# Side-chain recognition between a minibinder and the acetolactate synthase small subunit

The target, the small subunit of bacterial acetolactate synthase (possibly a single domain of it): MNQYQLSVNAHYRPEILERILRVVRHRGFRVNAMTMGQPAEADAISIEMTVSSLRSVELLSVQLTKLMDVTSVQVK

The starting design, a 71-residue minibinder: GKAEKLAAIKKAIAEVKKQGPDIDRFVFPNELDGPLGRQVTKVYKADPKLTISQTMVKALEALLEEVANSQ

Predicted complex (target, then binder):
């Protein structure tokens, strides 16, 4: 079981957190901790997550990037 | 169990309130991430002018009630 840290930046839409968490869970990752912040830009959200899985985090990153309102995903 | 979920949610509320308006870091049980996402959506739709911290506190409080009232 490996832990990873993800940084996700997105437009702040009503369902954005729900959609992000659904993708993470459906790809077989456990969310162990989460930080949300609001960068200086209006309508933006920054989400830092610690996730764990036996699966590839790079594949999760690709799937998160496909979400419409997600602007960047970085594996730390 | 139910008591562990309630304790985790209460701890998350305290952590968000302690950290100021721009950052909400907390540890959360995995099985509650879906319900949390749903509550954030509801709170934001109802009052989109809230800060992220205010939205998260309200969502966690709503989730706390939901868990407390469950069988």

The site had two main parts. A target strand running from R30 to Q38 offered backbone hydrogen bonds to the binder's strand and the loop before it. Beside it, a target helix bearing E15, L17, E18, L21, R22 and R25, together with the Y12–P14 loop, faced the binder's second helix. From the third helix, binder I52 reached target Y12, M36, Q38 and I45.

Every structure and every effect on binding described here was computed, not measured. Each round tested mutations on the baseline, the best design up to that point.

## Round 1: D33W

D33W, in the binder's second helix, was predicted to boost binding greatly and became the baseline. The aspartate had rested on target L21 and formed a salt bridge with target R25. Tryptophan gave up the bridge but lay against target L21, V31 and M34 and hydrogen-bonded to the V31 backbone. An indole combines a broad nonpolar face with an NH donor, which probably suited this hydrophobic patch beside a strand edge. The strand pairing also adjusted: the backbone bond to target M36 passed from binder D24 to I23.

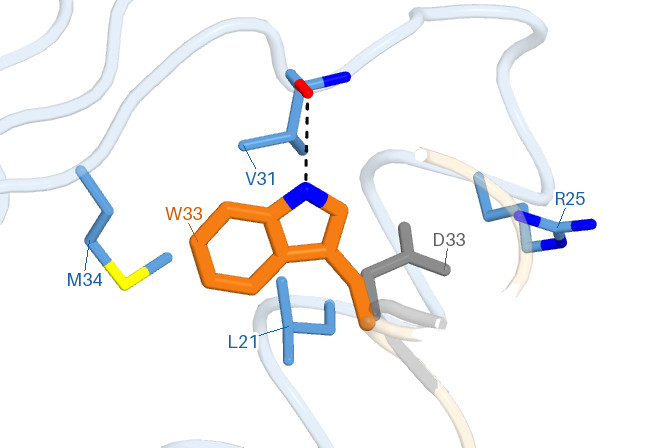
D33W among target L21, R25, V31 and M34, with the old side chain gray, the new one orange and target residues blue. Each close-up shows one of several predicted models, with close polar atoms joined by dashes; the text counts only contacts that most of the models share.

## Round 2: R25E

With R25E in the binder's strand, the design ranked lower and was set aside. Both arginine and glutamate lay against target A33 and made a backbone hydrogen bond to target T35, so the contacts did not explain the difference. The reversal of charge may have been responsible.

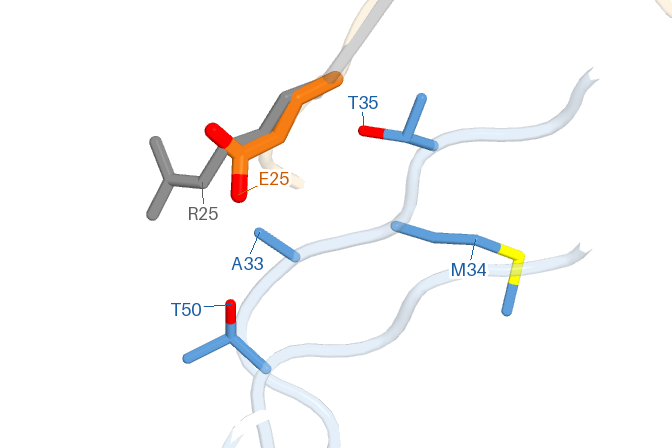
Binder mutation R25E beside target A33, M34, T35 and T50.

## Round 3: D24E

D24E, one position earlier in the strand, was predicted to be harmless but no help, and the baseline stood. Either acid only grazed target M34 and T35. An extra methylene preserved the charge and found no new partner.

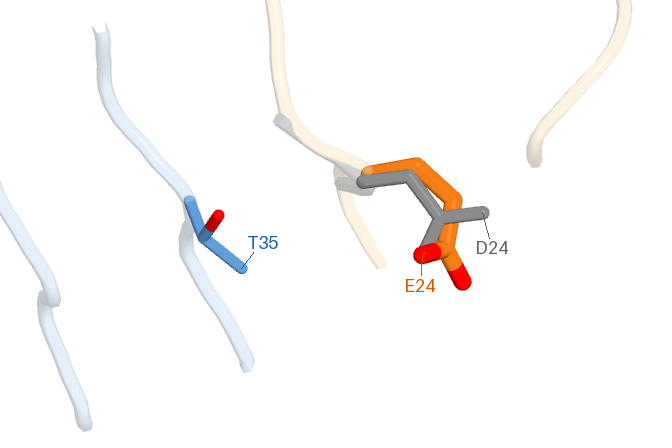
D24E next to target T35.

## Round 4: G37Y

G37Y, in the second helix, made the design far less likely to bind, by the model, and was discarded. The glycine had sat just within reach of target L17, E18 and L21. The variant could not be placed reliably on the target, leaving no new contacts to interpret. Plausibly, the two helices approached too closely here to admit a ring.

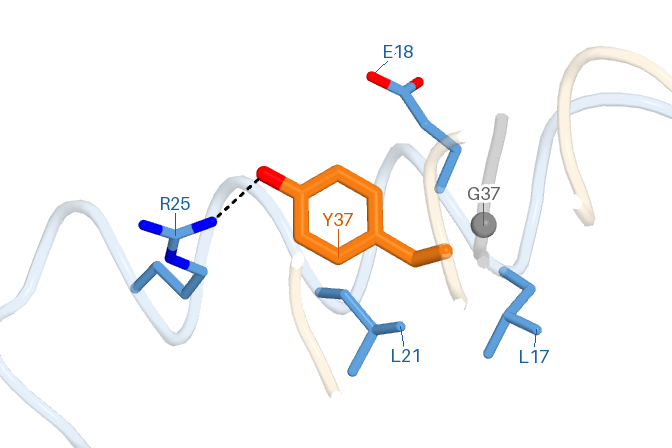
Binder mutation G37Y with target L17, E18, L21 and R25.

## Round 5: D22Y

The modelled interaction became much weaker with D22Y, in the loop before the binder's strand, so aspartate stayed. It had touched target G37 and hydrogen-bonded to the backbone of target Q38. Tyrosine lay against both residues without that bond, and binder I52 lost contact with target M36. The added surface apparently could not compensate for these losses.

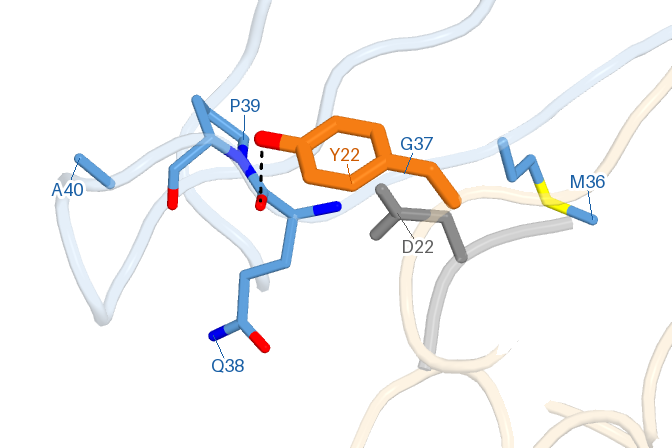
D22Y alongside the target segment from M36 to A40.

## Round 6: N30R/K45H

N30R/K45H changed both ends of the second helix; it ranked far lower and was dropped. In the baseline, binder N30 leaned on target R30 and hydrogen-bonded to the target V31 backbone, while binder K45 covered target P14 and paired with E15. The variant gave no trustworthy complex. Arginine may have been repelled by target R30, and a mostly neutral histidine would be a poor salt-bridge partner, but the two effects could not be separated.

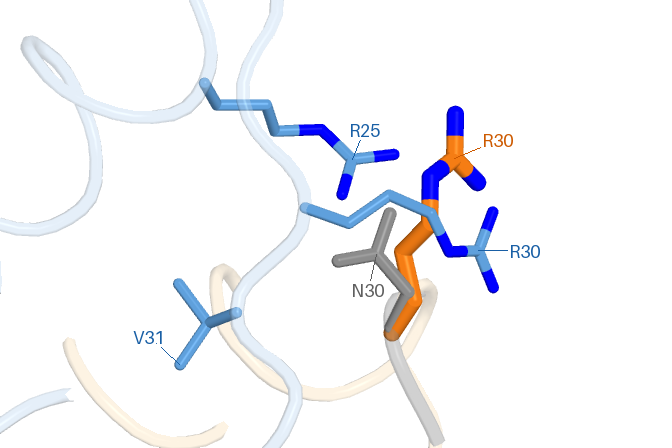
N30R near target R25, R30 and V31, with the variant laid onto the earlier design's pose.

## Round 7: N30Q/W33V

N30Q/W33V, also in the second helix, was predicted to be very harmful and was not kept. Both original residues had hydrogen-bonded to the backbone of target V31, and no dependable binding mode emerged without them. Valine lacks the reach and the NH of tryptophan, while glutamine moves the amide outward by one carbon. Either change, or both, could have loosened this part of the interface.

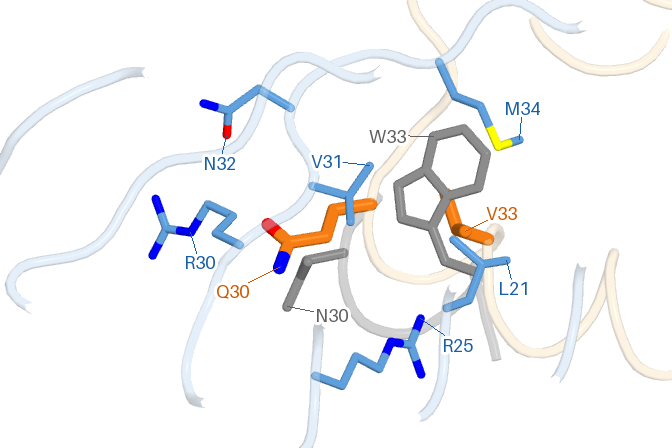
N30Q/W33V with target L21, R25, R30, V31, N32 and M34.

## Round 8: Y44I

Y44I, late in the second helix, was predicted to diminish binding, and tyrosine remained. Its ring had spread over target Y12, R13 and P14, with a hydrogen bond to the Y12 backbone. Isoleucine kept only the packing against Y12 and P14. A short, β-branched side chain probably reached less well across this loop, although no single lost contact could be blamed.

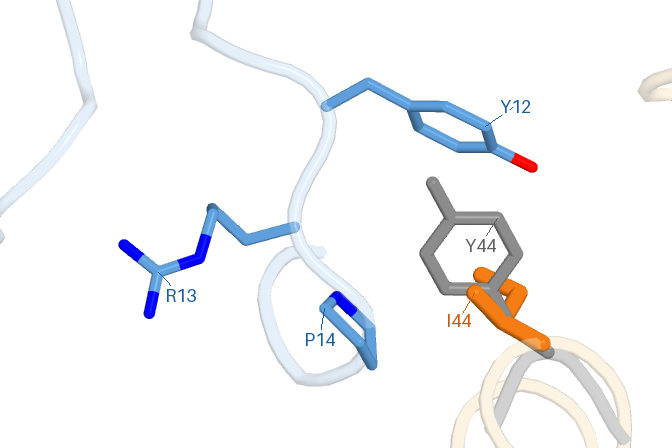
Y44I against target Y12, R13 and P14.

## Round 9: R25S

R25S, in the binder's strand, ranked far below the baseline and went no further. Serine preserved the backbone hydrogen bond to target T35 but no longer reached target A33. Glutamate had kept that contact in round 2 at a smaller predicted cost, suggesting that the length of the side chain mattered as well as its charge.

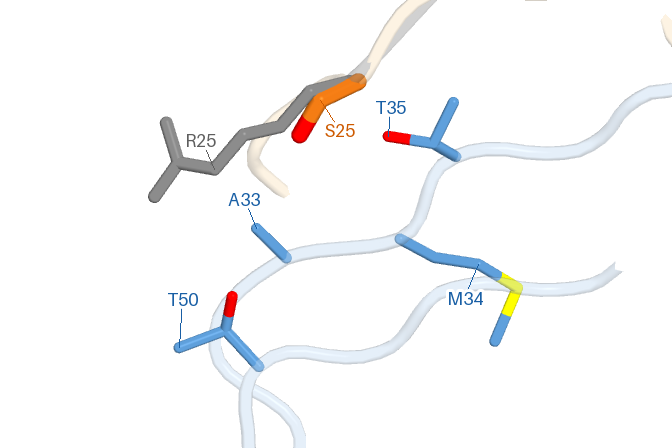
Binder mutation R25S beside target A33, M34, T35 and T50.

## Round 10: F28R

By the model, the strand mutation F28R left the design much less likely to bind, and it was rejected. Phenylalanine had only brushed target V31 and N32, and the variant's placement was too uncertain to read. Such light contacts did not account for the result. The ring may have supported the binder's own fold in a way that a charged side chain could not.

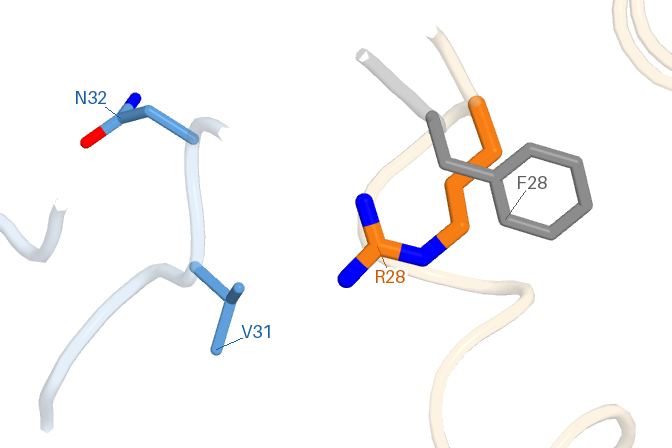
F28R near target V31 and N32, with the variant superimposed on the earlier design's pose.

## Round 11: G34L/K45R

G34L/K45R, in the second helix, strengthened the modelled interaction, and both mutations joined W33 in the baseline. Binder G34 had made no consistent contact, whereas leucine lay against target L21 and R22. Arginine at binder position 45 did what lysine had done, covering target P14 and forming a salt bridge with E15. Binder R38 also came to rest on target E18. Leucine's added nonpolar surface offered a plausible explanation, but neither mutation was tested alone.

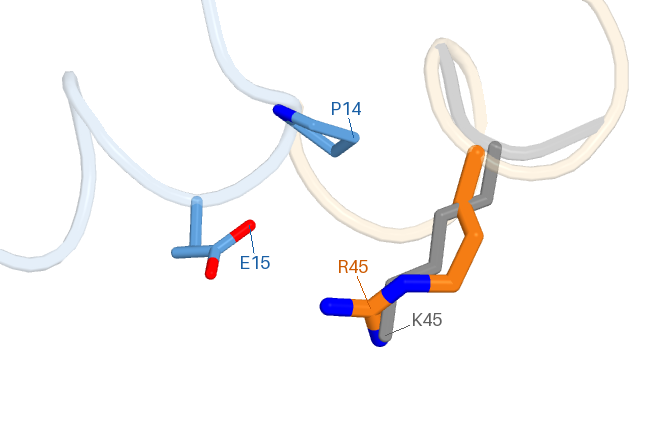
K45R with target P14 and E15.

## Round 12: T41I

The second-helix mutation T41I ranked lower and was not adopted. Threonine had fitted against target P14 and E15 while hydrogen-bonding to the P14 backbone and to target E18. Isoleucine touched all three but made neither bond. Nearby, binder L34 replaced R38 against target E18, and binder W33 gained contact with target A33. The polar groups at the start of the target helix seemed better served by a hydroxyl than by more hydrocarbon.

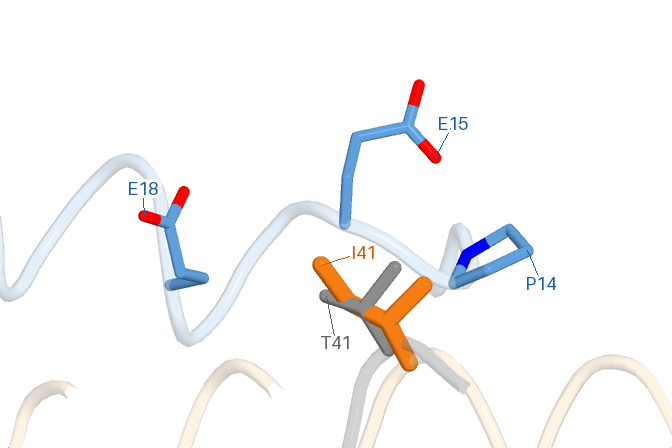
T41I among target P14, E15 and E18.

## Round 13: G37V

G37V, in the middle of the second helix, was predicted to diminish binding sharply, so glycine was retained. Valine pressed against target L17, E18 and L21, where glycine had scarcely made contact. However, binder D22 and I23 lost their hydrogen bonds to target Q38 and M36. Binder R38 gained a salt bridge with target E18 but also approached the like charge of target R22. Even modest bulk appeared to shift the binder at the expense of its strand pairing.

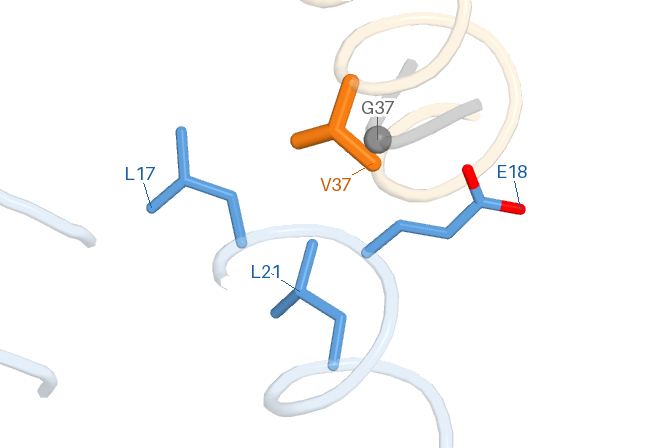
Binder mutation G37V facing target L17, E18 and L21.

## Round 14: D24A

D24A, in the strand, was predicted to be very helpful and was carried forward. Aspartate had only skimmed target T35, whereas alanine formed a backbone-to-backbone hydrogen bond with target M36, taking over that role from binder I23. Binder D22 now paired with target Q38 through its own backbone, and binder I23 and R25 settled against target T35. Since glutamate had made little difference in round 3, removing the carboxylate may have let the strands align more comfortably.

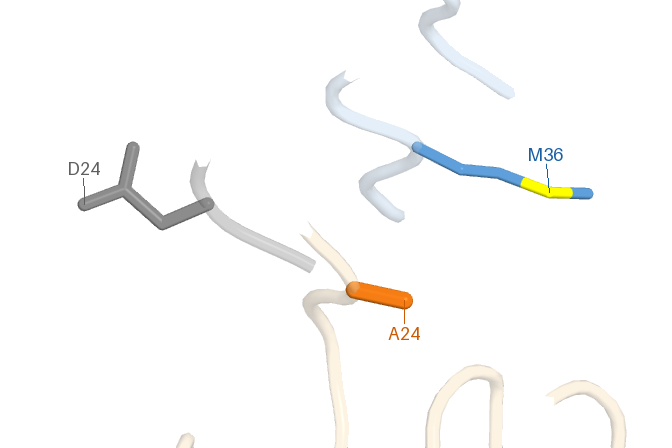
D24A beside target M36, with the old binder laid onto the new pose.

## Round 15: A24V/G37Y

A24V/G37Y, spanning the strand and second helix, greatly weakened the modelled interaction, and neither mutation was kept. Valine maintained the backbone bond to target M36 and added packing there. Tyrosine contacted target L17, E18, L21, M34 and M36, but binder V40 lost target L17, and binder I52 lost target M36 and I45. The ring seemed to gain its contacts by displacing others. Round 4 made G37Y the likelier cause, while the effect of A24V alone remained unknown.

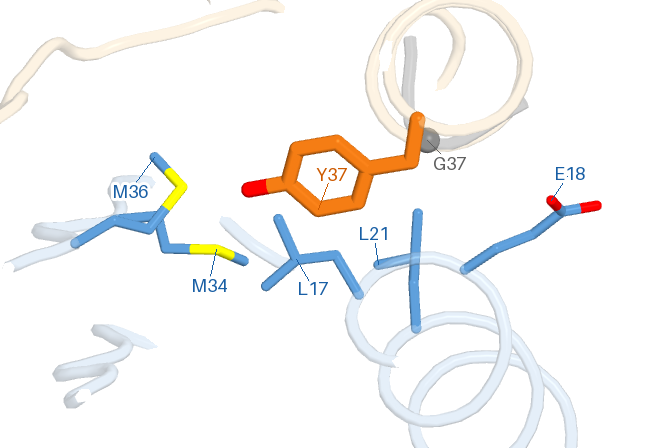
Binder mutation G37Y among target L17, E18, L21, M34 and M36.

## Round 16: Y44F

With Y44F in the second helix, the design ranked about level with the baseline, which was unchanged. Phenylalanine covered target Y12, R13 and P14 just as tyrosine had. The hydroxyl made no hydrogen bond to the target in this baseline and appeared dispensable.

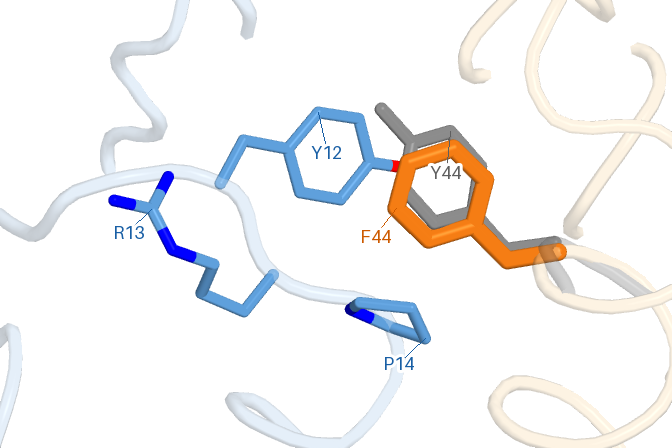
Y44F against target Y12, R13 and P14.

## Round 17: D22L

The loop mutation D22L left the design about as likely to bind, by the model, and was not taken up. Both residues made the same backbone-to-backbone hydrogen bond with target Q38, which requires no particular side chain. The contrast with round 5 could have reflected either tyrosine's greater bulk or the loop's different contacts before D24A.

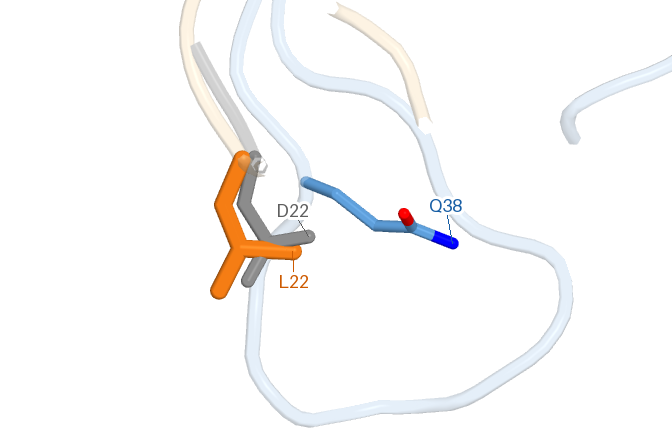
D22L next to target Q38.

## Round 18: Y44R

Y44R, in the second helix, was predicted to be harmless, with no gain to displace the baseline. Arginine kept the packing against target Y12 and P14, lost that against R13, and added a hydrogen bond to the Y12 backbone. Isoleucine had also lost R13 yet fared worse, so arginine's length and hydrogen-bonding tip probably made up for the missing ring.

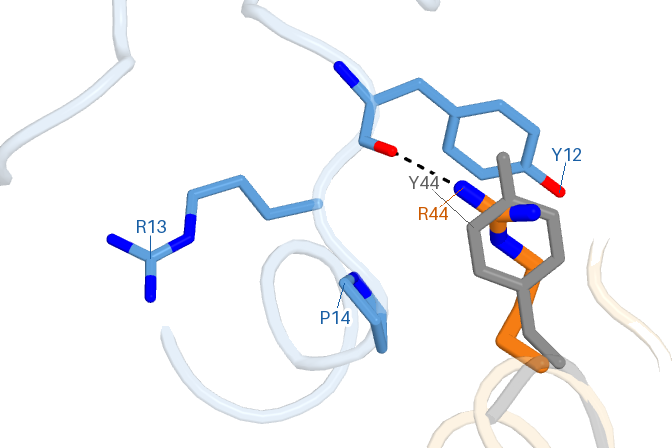
Y44R against target Y12, R13 and P14.

## The final design and what the target favors

The best design came from round 14 and carried D24A/D33W/G34L/K45R. It ranked far higher than the start, and its interface was predicted with confidence.

Its sequence: GKAEKLAAIKKAIAEVKKQGPDIARFVFPNELWLPLGRQVTKVYRADPKLTISQTMVKALEALLEEVANSQ

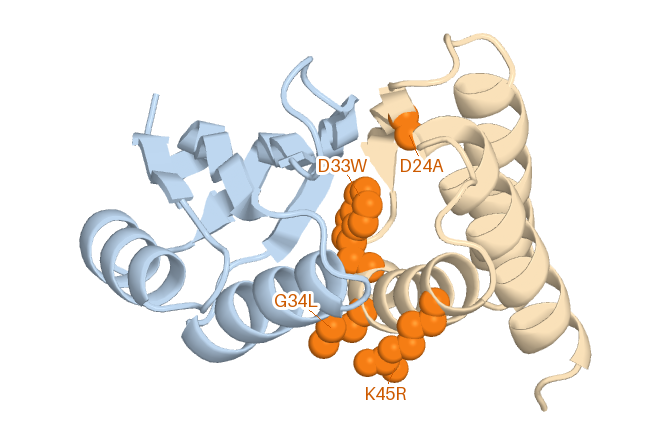
The whole final complex, with the target pale blue, the binder pale orange and side chains that differ from the start as orange spheres.

The predictions favored a binder that paired along the target's strand edge, with the backbones of binder D22, A24, F26 and F28 bonded to target Q38, M36, M34 and N32, respectively. In this stretch they preferred alanine to an acid at position 24, a long, positive arginine at 25, and phenylalanine to arginine at 28. Position 22 accepted leucine once its backbone made the bond.

On the binder's second helix, they favored tryptophan at 33, covering the patch around target L21, V31 and M34 and sharing the V31 backbone with binder N30. Position 41 did better with threonine's hydroxyl, and 44 with an aromatic ring or a long arginine. Leucine at 34 and arginine at 45, the latter opposite target E15, were favored as a pair. Binder V40 and I52 supplied further nonpolar contacts, although neither was varied.

The changes to avoid, by the model, were an acidic or short residue at binder position 25, isoleucine at 41 or 44, tyrosine at 22, and the paired substitutions that removed N30. Most consistently, the predictions favored glycine at binder position 37, where larger side chains either gave no reliable complex or gained local contacts while disrupting others across the interface.